# Side-chain preferences of an antibody Fv modelled against BUCNMO_363

A lone arginine stood out at the binding site on the nucleoid-associated protein BUCNMO_363, the only basic residue on a largely helical surface rich in aspartate and glutamate. Variants of an antibody Fv were compared against this surface. Every structure and verdict here came from computation, and no affinity was measured.

Target sequence: MFTKDKINNLMQQAQQMQDKMSQLQEEMAKIEVTGESGAGLVKVTINGIHNCKRVEIDQTLLEDDKEIIEDLATAAFNDAARRIAEEQKKRMSMLSTNTQIPTGFNFPFNF

Starting Fv: VH: EVTLKESGPALVKPTQTLTLTCTFSGFSLSKELTEPGWIRQPPGKALEWLANINSDDEKYYNPSLKNRLTISKDTSKNQVVLTMTNMDPVDTATYYCARLVDGLIRVWGQGTMVTVSS VL: DIQMTQSPSSLSASVGDRVTITCLASEDIEPDLAWYQQKPGKAPKLLIFAADLLKSGVPSRFSGSGSGTDYTLTISSLQPEDFATYYCQQYRKIPYTFGGGTKVEIK

Predicted starting complex, target first:
Amino acid sequence: MFTKDKINNLMQQAQQMQDKMSQLQEEMAKIEVTGESGAGLVKVTINGIHNCKRVEIDQTLLEDDKEIIEDLATAAFNDAARRIAEEQKKRMSMLSTNTQIPTGFNFPFNF
Amino acid sequence: EVTLKESGPALVKPTQTLTLTCTFSGFSLSKELTEPGWIRQPPGKALEWLANINSDDEKYYNPSLKNRLTISKDTSKNQVVLTMTNMDPVDTATYYCARLVDGLIRVWGQGTMVTVSS
Amino acid sequence: DIQMTQSPSSLSASVGDRVTITCLASEDIEPDLAWYQQKPGKAPKLLIFAADLLKSGVPSRFSGSGSGTDYTLTISSLQPEDFATYYCQQYRKIPYTFGGGTKVEIK
Repeated sequence: MFTKDKINNLMQQAQQMQDKMSQLQEEMAKIEVTGESGAGLVKVTINGIHNCKRVEIDQTLLEDDKEIIEDLATAAFNDAARRIAEEQKKRMSMLSTNTQIPTGFNFPFNF
Repeated sequence: EVTLKESGPALVKPTQTLTLTCTFSGFSLSKELTEPGWIRQPPGKALEWLANINSDDEKYYNPSLKNRLTISKDTSKNQVVLTMTNMDPVDTATYYCARLVDGLIRVWGQGTMVTVSS
Repeated sequence: DIQMTQSPSSLSASVGDRVTITCLASEDIEPDLAWYQQKPGKAPKLLIFAADLLKSGVPSRFSGSGSGTDYTLTISSLQPEDFATYYCQQYRKIPYTFGGGTKVEIK
């Protein structure tokens, strides 16, 4: 059972965490990564909120079977998604390293 | 449909040089996506990558076969050639021509069995 | 060189069984892992690339999973035509290397 002052302090800390999470999401929207497949034959650029910004397909790939184009596009998108997930984890870790998140507390920020 | 057909000797004596030719059908070796390569499989054993030519015409070789391998392509004949020097009975295997995309083997030839024996 | 350790080396199973084959890489290869099926006297064929992407025309009972160094091929309901040897391959860096294979036999 907590005192009234302790409950108020916990509520302030929760609000500060929410503010930091909102700022992180805004920063993620500004981050772009480029995923690749086939040694760069397909490149996909997405931002941290998963908006696709650009798809680049090498001209020579257009002369190949559509299955190869589809497979490479899928792999390039997944590569971009992995890079965004790594960036998210890195920034979450930096938030935890600055001791603004109590040990054992998990943010619901998901990819 | 892309098909690959290997040709070459079925029997080679120790110390001789093996020359294998792969003919591509249904696809042109002059396209940048064509990464021809060679893989072998000794009887009852695992697969081993030997060599390939990447889309930028750079050649790559398995380091374990130091200076024994040469790969080349002749786009006018739609053929890829593998040469392997100083053959030994341990090199007895089925040799496969392949089409790779950045190391991934998408198409395999039917294979040709090469036996190295006196 | 990246060593690929595949297990088991062989297994026997009945039609309808779930079959799982594992492949361990000596270093992080994510996602550059492929699975091949080879029937006796035939060339291998590609089943799965990029760890979990099914090649067109491959039955949906085949699936791939894993990340980093640990990878798995699963056959959800084994069929008689799945009798074959299966190989994993890393294509992250040269030399490209294969697992030792898993022979799947139908009881």

Binder residues are marked HC (heavy chain) or LC (light chain) and numbered sequentially along each chain, without an antibody numbering scheme. Unmarked residues belong to the target. Each round tested one swap against the template, the best design up to that point.

## 1. LC E30→D

LC E30→D, in CDR-L1, was predicted to be harmful. The glutamate had rested against the target's lone arginine, R82, whereas the variant could not be placed reliably. Aspartate keeps the charge but is one methylene shorter, so reach may have mattered.

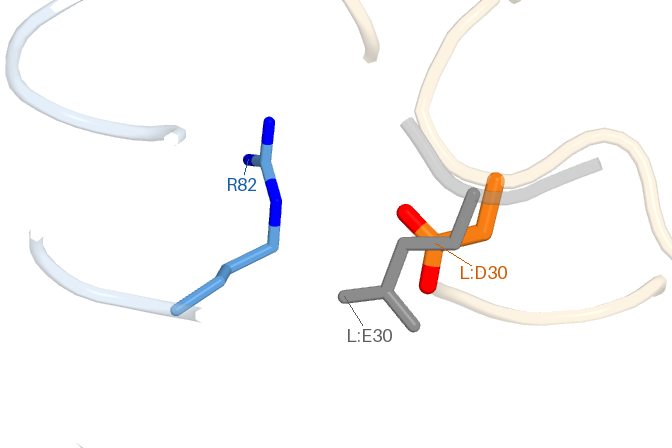
LC E30→D beside R82, with the old side chain in gray, the new one in orange and the target in blue. Here and below, any dashes link polar atoms that lie close in one sampled model; a bond that most other predictions lack is treated as absent in the text.

## 2. HC R99→Q

Computed binding went down with HC R99→Q. This CDR-H3 arginine had formed a salt bridge with D64 in a target loop. Neutral glutamine cannot form that ion pair, which may explain why no dependable bound arrangement emerged.

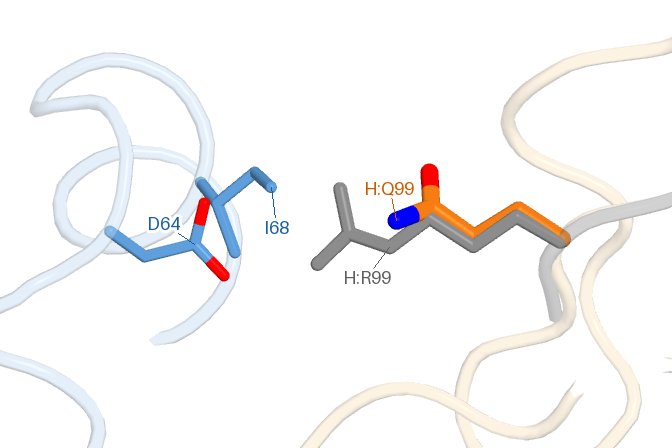
HC R99→Q near target D64 and I68, with the variant laid onto the template's pose.

## 3. HC R99→Y

HC R99→Y also lowered computed binding and left the Fv's placement uncertain. Tyrosine offered bulk and a hydroxyl but no charge to pair with D64. Together, the two replacements suggested that this position needed a cation.

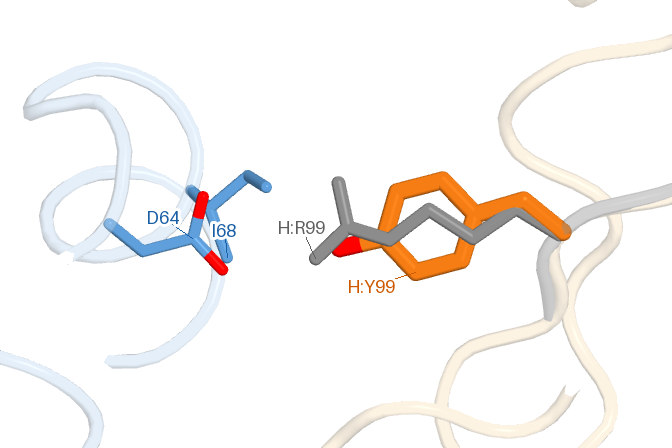
HC R99→Y superimposed on the template's pose, with target D64 and I68.

## 4. HC R106→K

The CDR-H3 swap HC R106→K was predicted to be harmful. Arginine had bridged both E67 and D71, a helical turn apart, while lysine gave no trustworthy complex. Since the charge was conserved, the broad guanidinium group probably served the two carboxylates better than a single amine could.

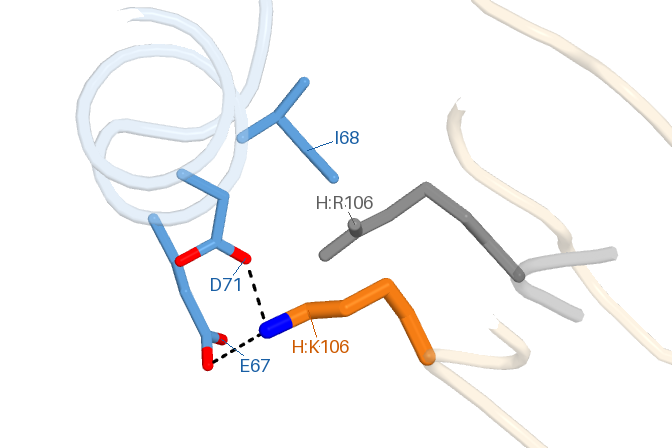
HC R106→K with target E67, I68 and D71.

## 5. HC E32→R

With HC E32→R, in CDR-H1, computed binding went up, and the variant became the template. Glutamate had touched and hydrogen-bonded to T60, but it lay close to the like charge of D58. Arginine only grazed L41, and elsewhere HC R106 gained contact with I68. With so little direct contact from the new side chain, relief of repulsion was the likelier cause.

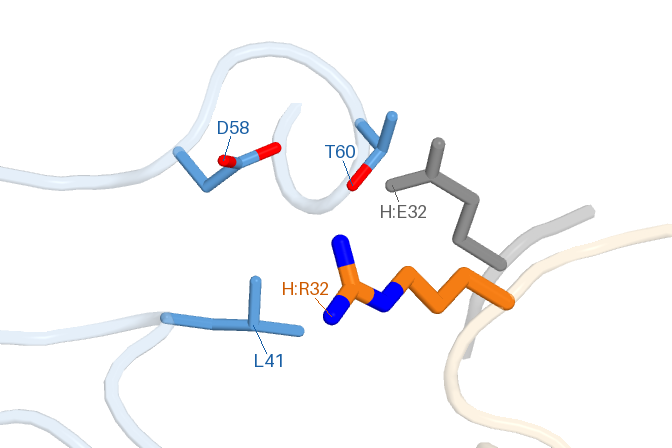
HC E32→R among target L41, D58 and T60.

## 6. LC P31→Y

LC P31→Y was predicted to be helpful and was carried forward. Both residues lay against R82 from CDR-L1, but an aromatic ring may have given the arginine a broader surface, possibly with cation–π attraction. Meanwhile LC L53 gained contact with A75, and the backbone of LC S56 lost a hydrogen bond to E67.

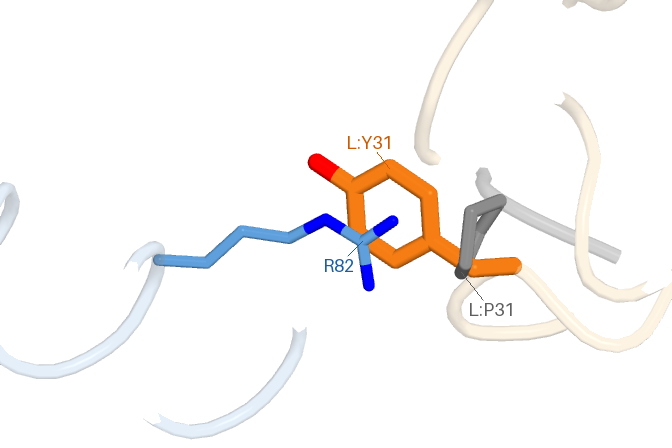
LC P31→Y next to target R82.

## 7. LC L53→I

LC L53→I left computed binding about level, so the template kept its leucine. Both isomers sat against T74 and A75 from CDR-L2, suggesting that this helical patch accepted either branching pattern.

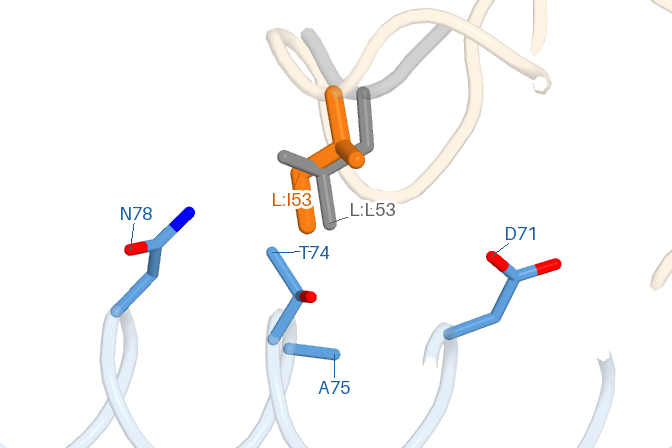
LC L53→I with target D71, T74, A75 and N78.

## 8. HC L33→A

The CDR-H1 swap HC L33→A was predicted to be harmless, but it brought no gain and was not kept. Leucine had nestled against L41 and L61, whereas alanine merely brushed T60. Those hydrophobic contacts apparently contributed little on balance.

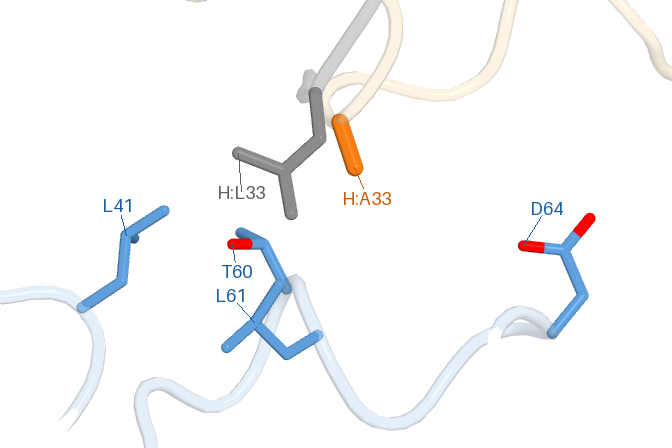
HC L33→A amid target L41, T60, L61 and D64.

## 9. LC Y31→E

Computed binding fell sharply with LC Y31→E. Tyrosine had leaned on R82, and the variant had no reliable placement. Although glutamate might seem a natural partner for arginine, the results at this position suggested that a broad packing surface mattered more than opposite charge.

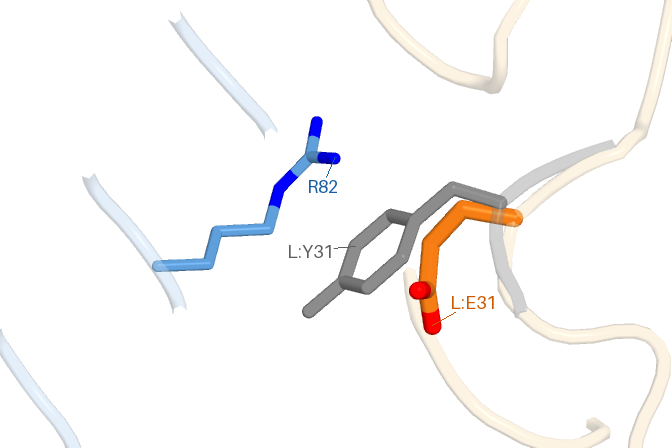
LC Y31→E near target R82, with the variant laid onto the template's pose.

## 10. LC F49→N

LC F49→N, a framework swap, was predicted to be harmful. The phenyl ring had pressed against D71, which the smaller asparagine scarcely reached. Other contacts also shifted: HC R32 moved from T60 to L41, HC V101 met L72, and HC D102 traded its packing on G38 and its hydrogen bond to the A39 backbone for a bond to the G38 backbone. The ring may therefore have helped seat the whole Fv.

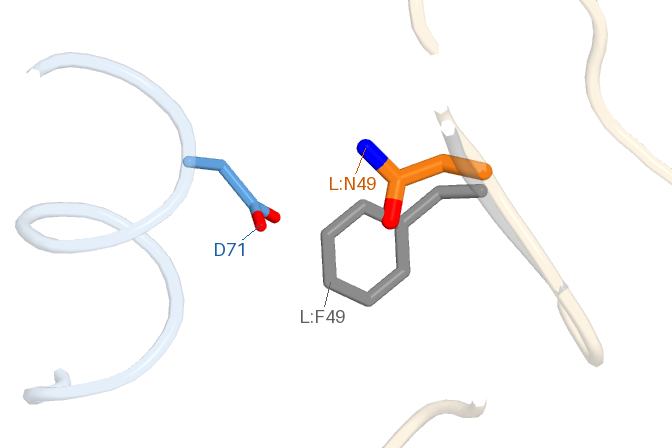
LC F49→N beside target D71, with the old binder laid onto the new pose.

## 11. HC L33→R

HC L33→R made no clear difference to computed binding, and the template stood. Arginine retained leucine's contact with L41 but not with L61, and it formed no salt bridge despite the acidic surroundings.

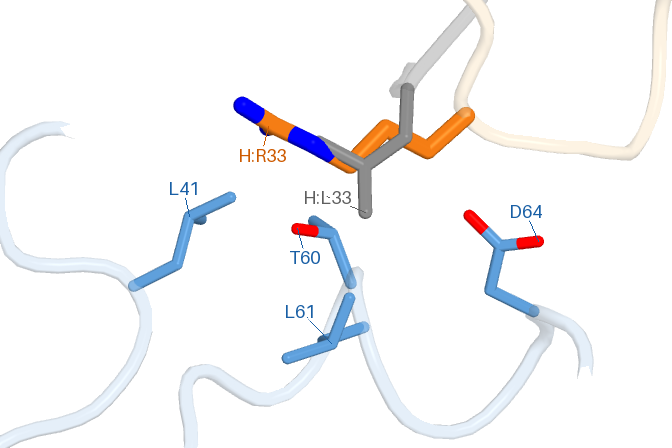
HC L33→R with target L41, T60, L61 and D64.

## 12. HC D102→A

Computed binding rose with HC D102→A, which entered the template. The CDR-H3 aspartate had touched G38 and A39 and hydrogen-bonded to the A39 backbone, while alanine kept only the G38 contact. One hydrogen bond may not have repaid the cost of drawing a carboxylate out of water beside an acidic target.

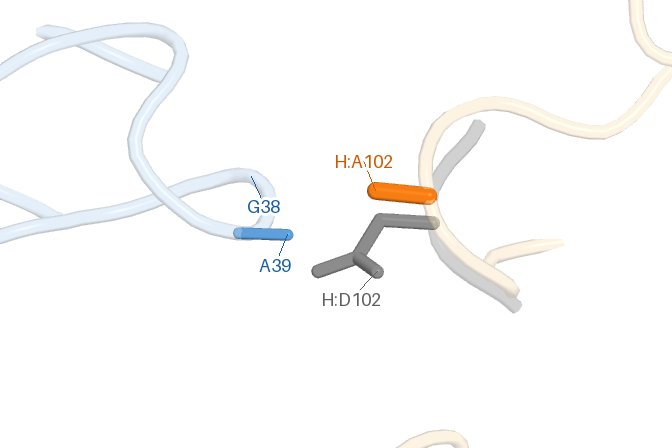
HC D102→A beside target G38 and A39.

## 13. HC R32→S

HC R32→S was predicted to be harmless, with no advantage, so arginine stayed. In this template arginine lay against T60, and serine did likewise. Their equivalence supported the inference that the gain in round 5 came from removing the acid.

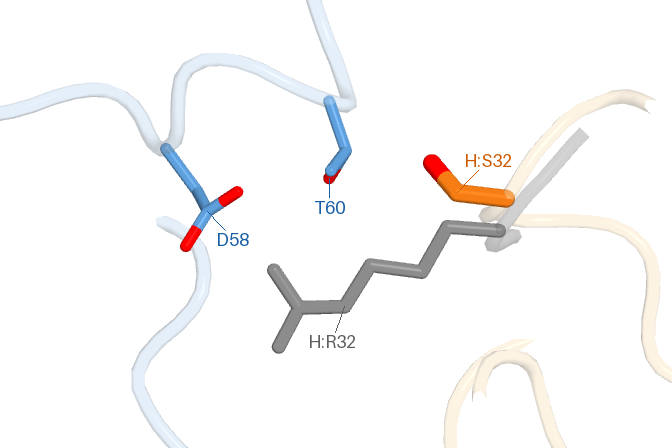
HC R32→S near target D58 and T60.

## 14. HC V101→Y

Computed binding held steady after HC V101→Y, and the swap was not retained. Tyrosine preserved this CDR-H3 valine's contact with I68 and added packing and a hydrogen bond with D64. However, HC L33 lost its own contact with D64, so the changes may have cancelled.

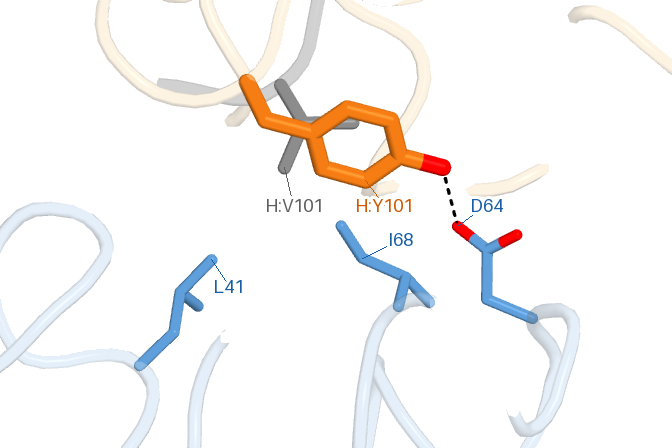
HC V101→Y with target L41, D64 and I68.

## 15. LC D52→T

LC D52→T, in CDR-L2, was predicted to be neutral and left the template unchanged. Neither side chain touched the target consistently, which suggested that removing an acid helped only where it met the interface.

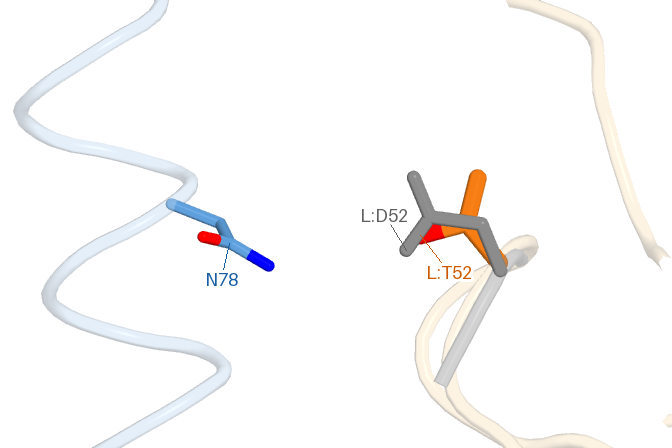
LC D52→T shown with target N78.

## 16. LC L53→Y

LC L53→Y sent computed binding down. Leucine had covered T74 and A75. Tyrosine kept T74 and gained packing and a hydrogen bond with D71, but it lost A75. As isoleucine had been tolerated, a compact aliphatic group seemed to fit this patch better than a long aromatic one.

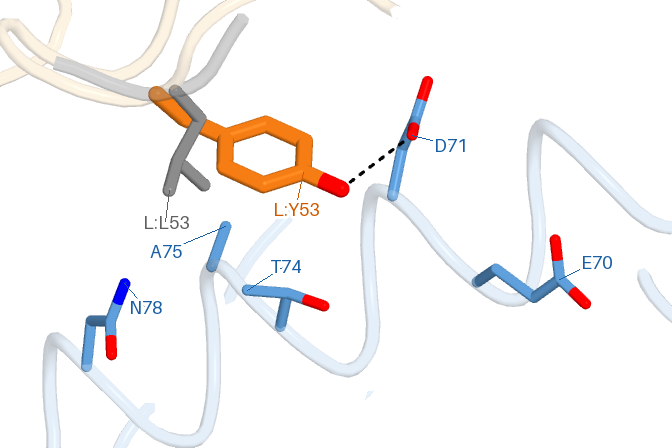
LC L53→Y with target E70, D71, T74, A75 and N78.

## 17. HC L33→A

HC L33→A, repeated on the current template, was predicted to be helpful and was kept. Leucine had touched L41, T60, L61 and D64. Alanine still met the first three, and its backbone now hydrogen-bonded to D64 and to the backbone of T60. HC T34 gained backbone and side-chain hydrogen bonds to D64, while HC R32 left T60 and bonded to the E63 backbone.

The smaller side chain apparently let CDR-H1 settle closer to the target. The same swap had been neutral in round 8, before HC D102→A, so its benefit seemed to depend on that background, although the contacts did not show why.

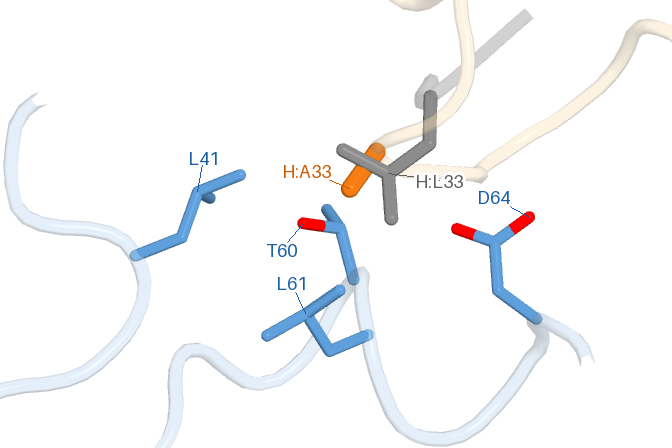
HC L33→A on the current template, with target L41, T60, L61 and D64.

## The resulting design and the target's preferences

The best design combined HC E32→R, HC L33→A, HC D102→A and LC P31→Y. Its computed binding was far better than that of the starting Fv, and its interface was predicted with confidence.

Final Fv: VH: EVTLKESGPALVKPTQTLTLTCTFSGFSLSKRATEPGWIRQPPGKALEWLANINSDDEKYYNPSLKNRLTISKDTSKNQVVLTMTNMDPVDTATYYCARLVAGLIRVWGQGTMVTVSS VL: DIQMTQSPSSLSASVGDRVTITCLASEDIEYDLAWYQQKPGKAPKLLIFAADLLKSGVPSRFSGSGSGTDYTLTISSLQPEDFATYYCQQYRKIPYTFGGGTKVEIK

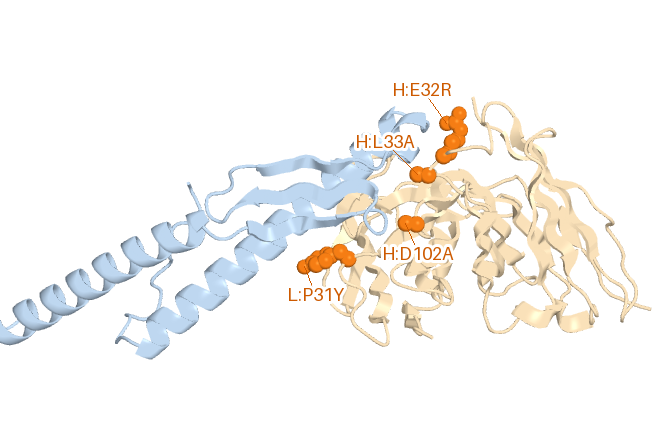
The whole final complex, with the target in pale blue, the binder in pale orange and the side chains that differ from the start as orange spheres.

The predictions favored arginines facing the acidic core of the site, with HC R99 pairing with D64 and D65, and HC R106 with E67 and D71. LC K55 also paired with E67 but was never varied. Along the helical surface, the models preferred aromatic rings at LC F49 against D71 and at LC Y31 against R82, with leucine or isoleucine at LC position 53 over T74 and A75.

Small side chains were favored at HC A102, beside G38, and in its company at HC A33, where the CDR-H1 backbone and HC T34 supplied hydrogen bonds. HC position 32 accepted arginine or serine when the two were compared.

The predictions argued against acids at HC positions 32 and 102 and at LC position 31, against neutral replacements for HC R99, and against asparagine at LC position 49 or tyrosine at LC position 53. Even the charge-preserving swaps HC R106→K and LC E30→D lowered computed binding, so this target appeared to ask for shape and reach as well as complementary charge.